Designing a minibinder against 8-amino-7-oxononanoate synthase

Target, bacterial 8-amino-7-oxononanoate synthase: MTPSNAAASLAALRQMRSEPELFERLHRHSRFFLTQAVEAGLDTGDSCDTPVIPCIVGDSIKTLKLSNALLARGINVNPILYPAVPEDQARLRFFVTSCHTEDQIRYTVKTTAEELALLEEGH
Starting minibinder: SIDFKNMTFKELKELAKAFPAAAKQEDWTVKYDKADHVYTLTADNGAMVVIAITEVDGEIKEVAIMLDGEVEGTADENDGRRFNSINQ

Predicted starting complex, target first:
């Protein structure tokens, strides 16, 4: 795909936007997720104003175990691991959508913090 | 409208490479988070394209494209489609 074909695609996407309230709801939910995660003690890195919010764990095996524990509790979040990130910087990447509710966000953050704490105790 | 859901990894990868430069040409705000491998493209009317990649040594291994906060297309290098984040 050339830059000019991509530019036409972006122009079409800009023109087809039909619900400005979805954009505002997405920002509200992203900020809420980030606030909840910080209050729960999760390491969200330098996250700001994006719907993709990390939870930095560090150890790749611990990050995989956390991802699997969350899946068992209904939270589908994939890790990004070494060598895509530095060895001590393995993390989850949460994609916040406009369709998520505050209760879903609270559940997700609380559950992530609980499972991470269990993994930290067990080493 | 573009149909990301039926795109192959090769097609999504080519879009992910092309969109940031095209966005700059079309006066979108382009931000890149190197730590999380995420591009955020924002139009002046608030339209948003998010491109999350997994990249190793300059090679893209996985792509997810979100339009206004909805995951529109995902693929890894084996054409697996596994990008969901928050669910109940």
């Amino acid at each position: 795909m050339t830059p000019s074909n991509a530019a036409a695609s972006l122009a079409a996407l800009r023109q087809m936007r039909s619900e400005p309230e979805l954009f505002e709801r997405l920002h509200r939910h992203s900020r809420f997720f980030l606030t909840q995660a910080v209050e729960a003690g999760l390491d969200t890195g330098d996250s700001c104003d994006t719907p993709v919010i990390p939870c930095i764990v560090g150890d790749s095996i611990k990050t995989l175990k956390l991802s699997n524990a969350l899946l068992a509790r209904g939270i589908n979040v994939n890790p990004i691991l070494y060598p895509a990130v530095p060895e001590d910087q393995a993390r989850l990447r949460f994609f916040v959508t406009s369709c998520h509710t505050e209760d879903q966000i609270r559940y997700t953050v609380k559950t992530t913090a609980e499972e991470l704490a269990l993994l930290e105790e067990g080493h | 409208s573009i149909d990301f859901k039926n795109m192959t990894f090769k097609e999504l990868k080519e879009l992910a490479k092309a969109f940031p430069a095209a966005a700059k040409q079309e006066d979108w705000t382009v931000k890149y988070d190197k730590a999380d491998h995420v591009y955020t493209l924002t139009a002046d009317n608030g339209a948003m394209v998010v491109i999350a990649i997994t990249e190793v040594d300059g090679e893209i291994k996985e792509v997810a494209i979100m339009l206004d906060g909805e995951v529109e297309g995902t693929a890894d290098e084996n054409d697996g489609r596994r990008f969901n984040s928050i669910n109940q």

Nothing here has been measured in a lab: the structures are models, and every effect described is a computed judgement of how well the two proteins should bind.

1. The first variant pairs D36->N with N45->T, and it outperforms the starting design in silico. Both residues sit in binder loops. D36 lies against the target's P54, forms a salt bridge with R91 and makes a backbone hydrogen bond to R93. N36 keeps the P54 contact and the backbone bond, and holds R91 with a hydrogen bond in place of the salt bridge. N45 bonds to the backbone of R14 through its side chain, whereas T45 rests against R14 and S18. The amide seems to serve as well as the acid beside R91, but the two edits arrive together, so the gain can't be assigned to either. Both carry forward into the new template.

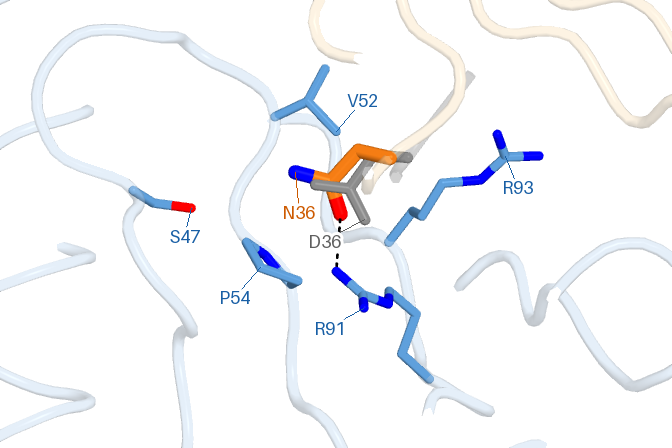
Binder edit D36->N beside target residues P54, R91 and R93, with the old side chain gray, the new one orange and the target's residues blue. The close-ups each come from a single predicted structure, whose polar contacts are dashed; some don't hold up in repeat predictions, and the text doesn't count them.

2. Next come I2->V and N36->R, a pair that ranks far lower than the template. I2, in the N-terminal loop, touches the target's S9 and L13; V2 meets A8 instead. R36 keeps its backbone bond to R93 but gives up P54 and R91, reaching instead for S47, C48 and the backbones of D46 and V52. The whole pose shifts, and the binder's first helix changes partners. A likely factor is charge, since R36 adds a positive group near two target arginines, though the smaller V2 may contribute. The template stays as it was.

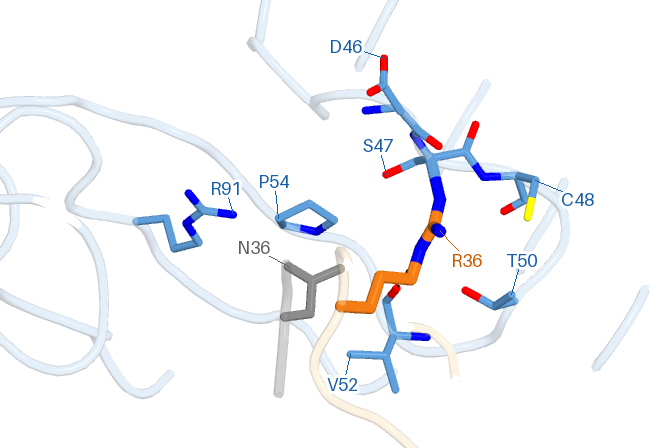
Binder edit N36->R, shown with target residues S47, C48, P54 and R91.

3. A23->Q and S85->F are tried together, and the variant scores below the template. Position 23, on the first helix, has a marginal contact with the target's L10 before and after. S85, in the C-terminal loop, sits against F94, and its side chain bonds to the backbone of F95. F85 loses both contacts and keeps just the backbone-to-backbone bond with N76. Phenylalanine has no polar group to replace the serine hydroxyl, which may explain part of the drop, but A23->Q is not tested separately. Neither edit is kept.

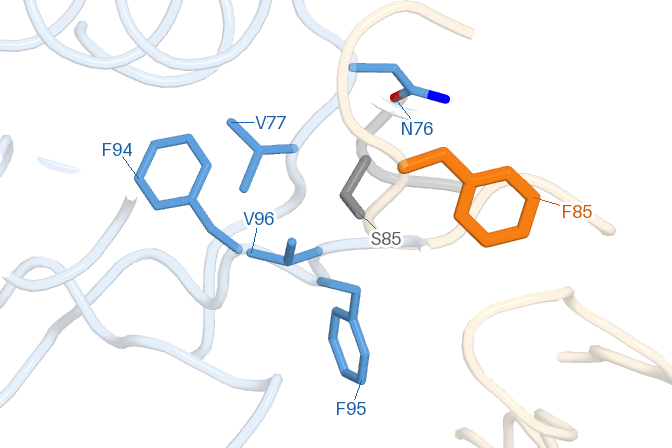
Binder edit S85->F near target residues N76, F94 and F95.

4. L41->P comes out level with the template in the prediction. L41 is on the binder's second strand, at the fringe of the interface, with a slight contact to the target's L10 that P41 loses. Proline often disturbs strands, yet no penalty appears here, perhaps because the position contributes so little. Several first-helix contacts rearrange, with no net effect. L41 stays.

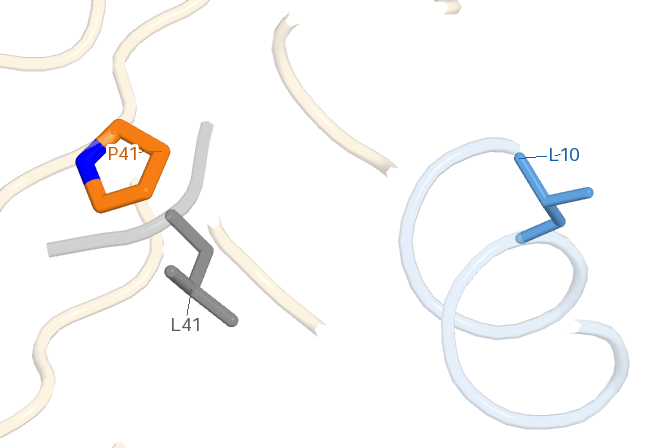
Binder edit L41->P, with target residue L10.

5. H37->E is expected to reduce affinity. H37, on the second strand, lies against the target's I80, and its side chain bonds to the backbone of A84. E37 has neither contact, just a loose approach to A84 and R93. A charged carboxylate is a poorer partner for greasy I80 than a histidine ring, which fits the result. Nearby, M48 loses P51 and T54 loses I80, so the damage may extend beyond the edited residue. H37 is retained.

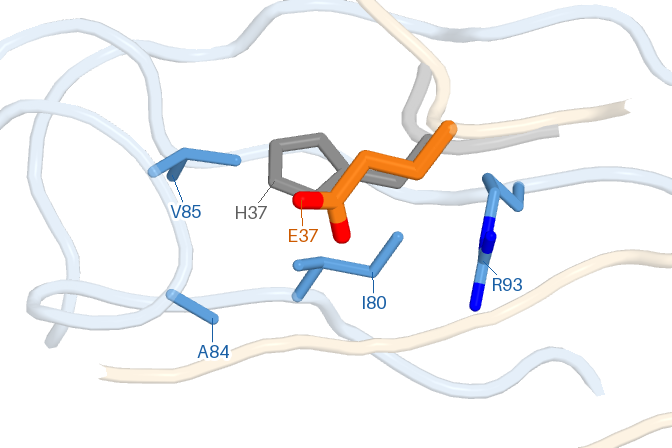
Binder edit H37->E beside target residues I80, A84 and R93.

6. N87->Q makes no real difference to the predicted ranking. N87 is in the C-terminal loop, where it lightly brushes the target's G74, I75, H100 and Q104; Q87 reaches just G74 and Q104, equally lightly. Both side chains carry the same amide and differ by one carbon, so a flat result is unsurprising. The template keeps N87.

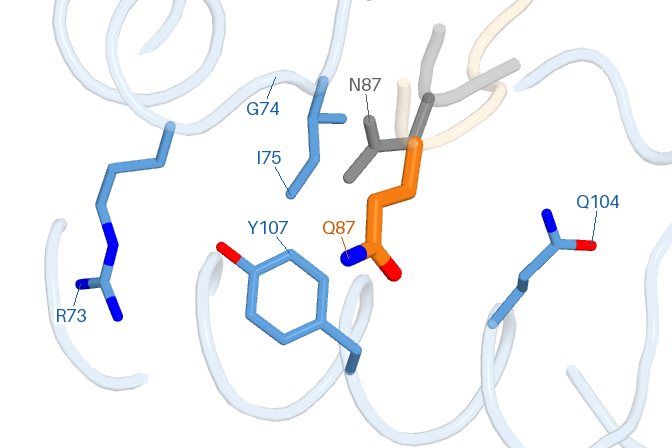
Binder edit N87->Q near target residues G74, I75 and Q104.

7. I86->L also performs on a par with the template. This C-terminal loop residue rests against the target's H100, and L86 does the same while adding T108. The two side chains are equally large and greasy, so the site appears to accept either shape. I86 remains.

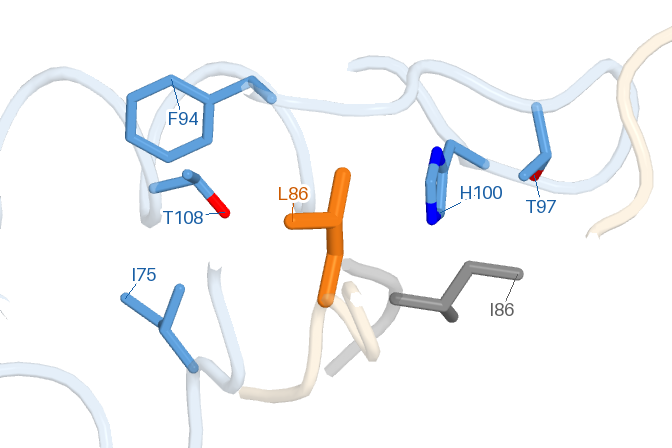
Binder edit I86->L with target residues H100 and T108.

8. N36->F, tested alone, scores far below the template. F36 still touches P54 and gains S47, but it loses the hydrogen bond to R91 and the backbone bond to R93. H37 next door also lets go of I80 and A84. A bulky aromatic ring can't replace the amide's hydrogen bond to R91, and it may push this edge of the binder out of place. N36 stays in the template.

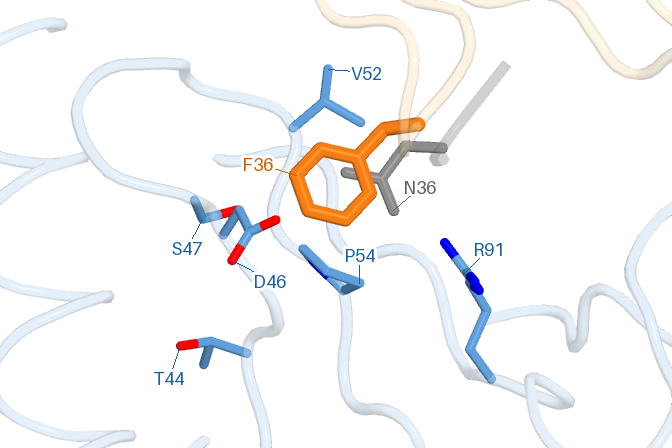
Binder edit N36->F, shown with target residues S47, P54 and R91.

9. E14->H leaves the predicted affinity about where it was. E14, on the first helix, leans on the target's M1, and H14 has a weaker hold on it. Elsewhere, D68 loses its salt bridge with R17, while V50 gains P51 and G69 gains a backbone-to-backbone bond with S98. These changes seem to offset one another. E14 is kept.

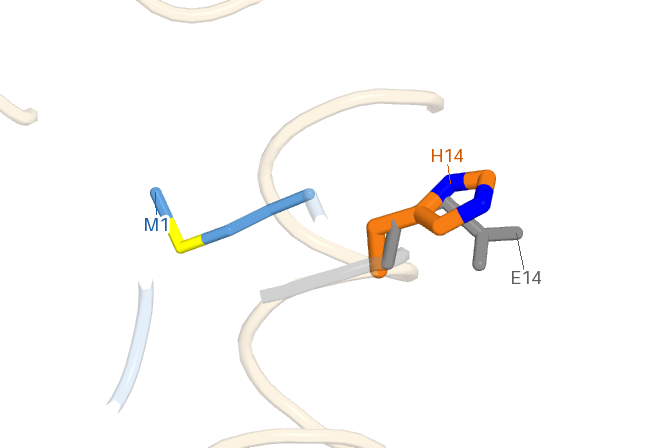
Binder edit E14->H beside target residue M1.

10. E62->M neither outperforms nor underperforms the template. On the fourth strand, E62 hydrogen-bonds to the target's N78; M62 merely grazes N78 and R93. M48 loses P51, and D68 again loses its salt bridge with R17. That bond to N78 appears to be worth little in the prediction. E62 stays.

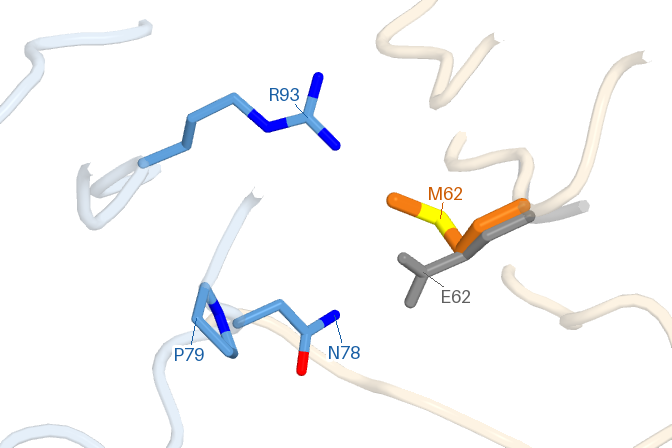
Binder edit E62->M near target residues N78 and R93.

11. D68->R ranks higher than the template, even though it reverses a charge. D68, in a loop, touches the target's R17 and L22 and forms a salt bridge with R17. R68 gives that up and lies along L13 and M16. Arginine has a long carbon chain that can cover greasy residues, which may outweigh the lost salt bridge. K31 also gains a bond to the backbone of C48, so the local swap may not be the whole story. R68 joins the template.

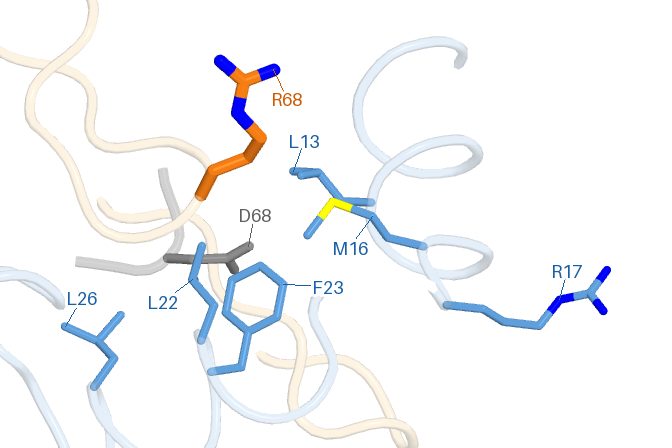
Binder edit D68->R with target residues L13, M16, R17 and L22.

12. V49->L falls far behind the new template. V49, on the third strand, has a faint contact with the target's L10 and L13, and L49 presses more firmly on L13. Meanwhile N36 loses its hydrogen bond to R91 and K31 its bond to C48. The extra bulk may fill one spot at the expense of the fit elsewhere. V49 is retained.

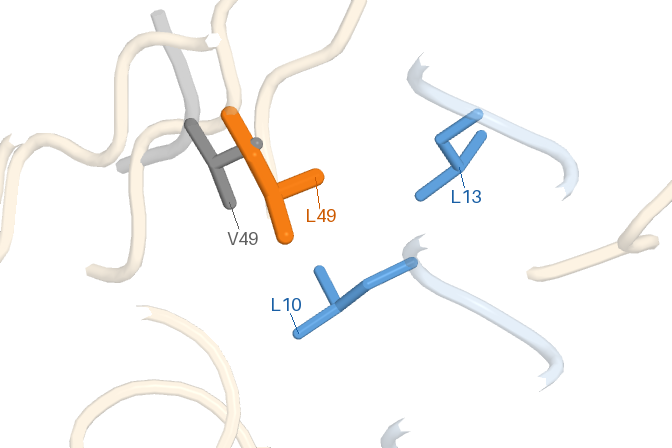
Binder edit V49->L beside target residues L10 and L13.

13. T54->K is expected to enhance affinity. T54, on the third strand, touches the target's I80 and hydrogen-bonds to R93. K54 drops that bond, keeps I80 and adds A84. Lysine's longer carbon chain offers more surface to these two nonpolar residues, a plausible source of the gain, although first-helix contacts shift as well. K54 enters the template.

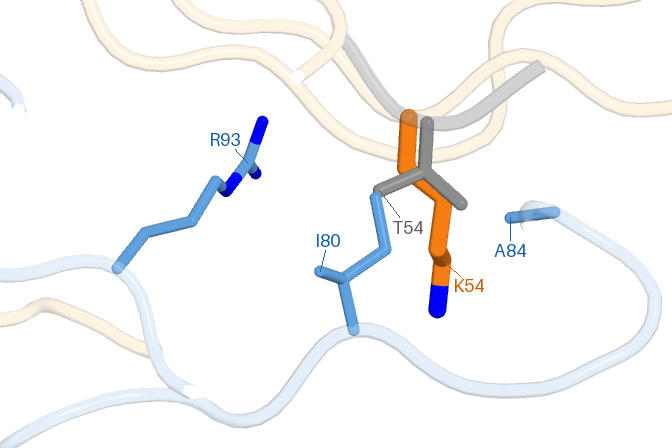
Binder edit T54->K near target residues I80, A84 and R93.

14. A23->S and E70->Q, made together, give a variant that ranks far below the template. In the template, A23 lies at the margin near the target's L13, while E70, on the fifth strand, contacts C99 and bonds to its backbone. The model finds no reliable placement for this variant, so there are no new contacts to compare. Both swaps look mild on paper, and nothing here explains the collapse or says which edit causes it. A23 and E70 stay.

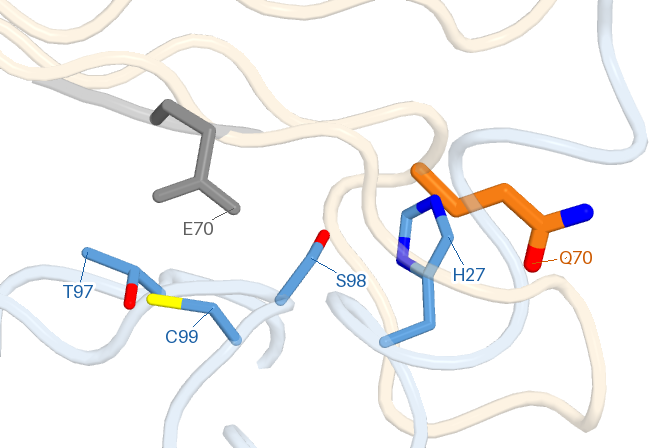
Binder edit E70->Q, laid onto the earlier design's pose, with target residues S98 and C99.

15. N36->L and N84->Q together match the template. L36 loses the hydrogen bond to R91 but keeps the backbone bond to R93 and touches V52, P54 and R93. N84, in the C-terminal loop, contacts V77, N78 and F95 and bonds to the backbone of N78; Q84 keeps just N78 and F95. Greasy contacts at 36 may make up for the lost polar one, but with two edits the balance is uncertain. Neither is adopted.

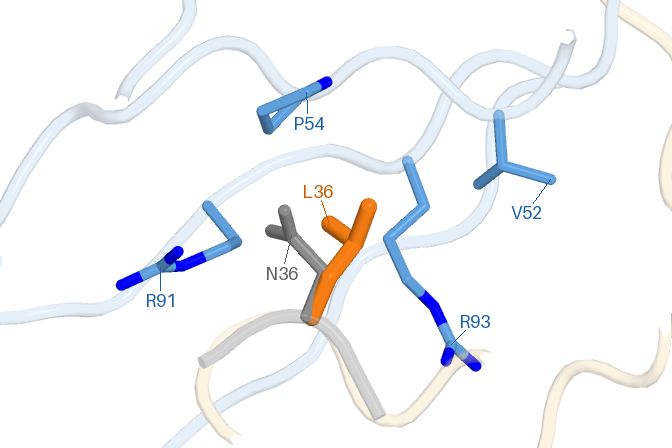
Binder edit N36->L with target residues V52, P54, R91 and R93.

16. A52->I scores far below the template. A52, on the third strand, sits against the target's F95. I52 keeps F95 and adds R93, yet neighboring I53 loses its backbone bond to R93 and K54 loses I80. The larger side chain probably crowds a tight spot. A52 stays.

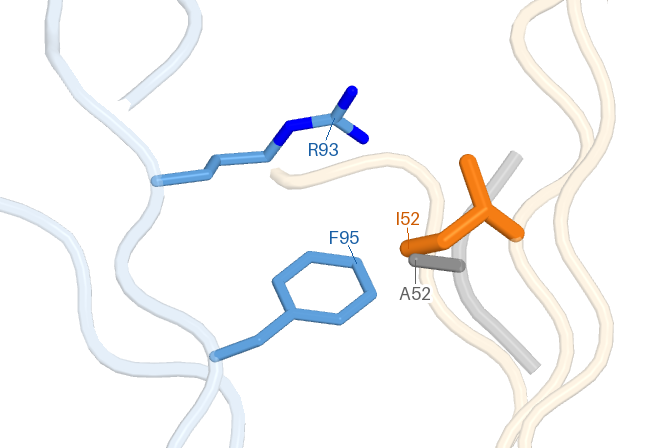
Binder edit A52->I beside target residues R93 and F95.

The best design overall is therefore the template from the thirteenth variant, carrying D36->N, N45->T, D68->R and T54->K. It is predicted to be far better than the starting design.

Final minibinder: SIDFKNMTFKELKELAKAFPAAAKQEDWTVKYDKANHVYTLTADTGAMVVIAIKEVDGEIKEVAIMLRGEVEGTADENDGRRFNSINQ

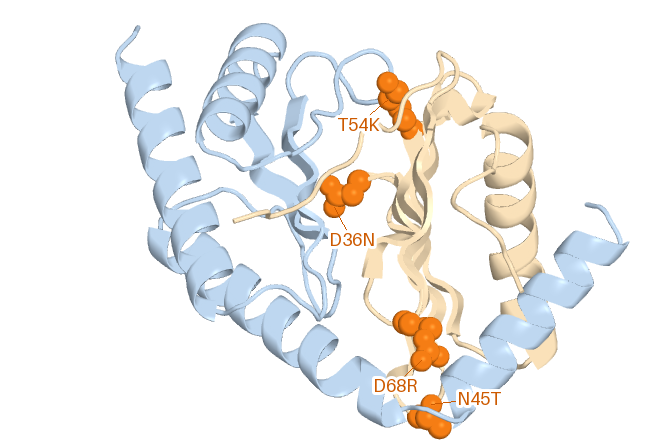
The whole final complex, target pale blue and binder pale orange, with the side chains that differ from the start as orange spheres.

What does this target want from a binder? The predictions favor a close-fitting strand surface with polar contacts at its edges. Position 36 faces P54, R91 and R93, and suits a small polar side chain such as asparagine. Phenylalanine is predicted to be harmful there, arginine looks poor in a paired test, and leucine appears tolerable in another. Position 37 favors histidine, which covers I80 and bonds to the backbone of A84, over glutamate.

Long side chains with a positive tip do well at two sites: K54 over I80 and A84, and R68 over M16 and L22. Positions 49 and 52 need to stay small, as valine and alanine, because added bulk there is costly even when it gains a contact. In the C-terminal loop, position 86 wants a greasy side chain, isoleucine or leucine, among F33, V96, H100 and T108. Serine at 85 and glutamate at 70 are the safer choices, though both were changed only alongside A23. Positions 14, 41, 62 and 87 tolerate the swaps tried, so they offer room for other needs.

The broader lesson is to judge an edit by the whole interface: a new contact counts for little if its neighbors lose theirs.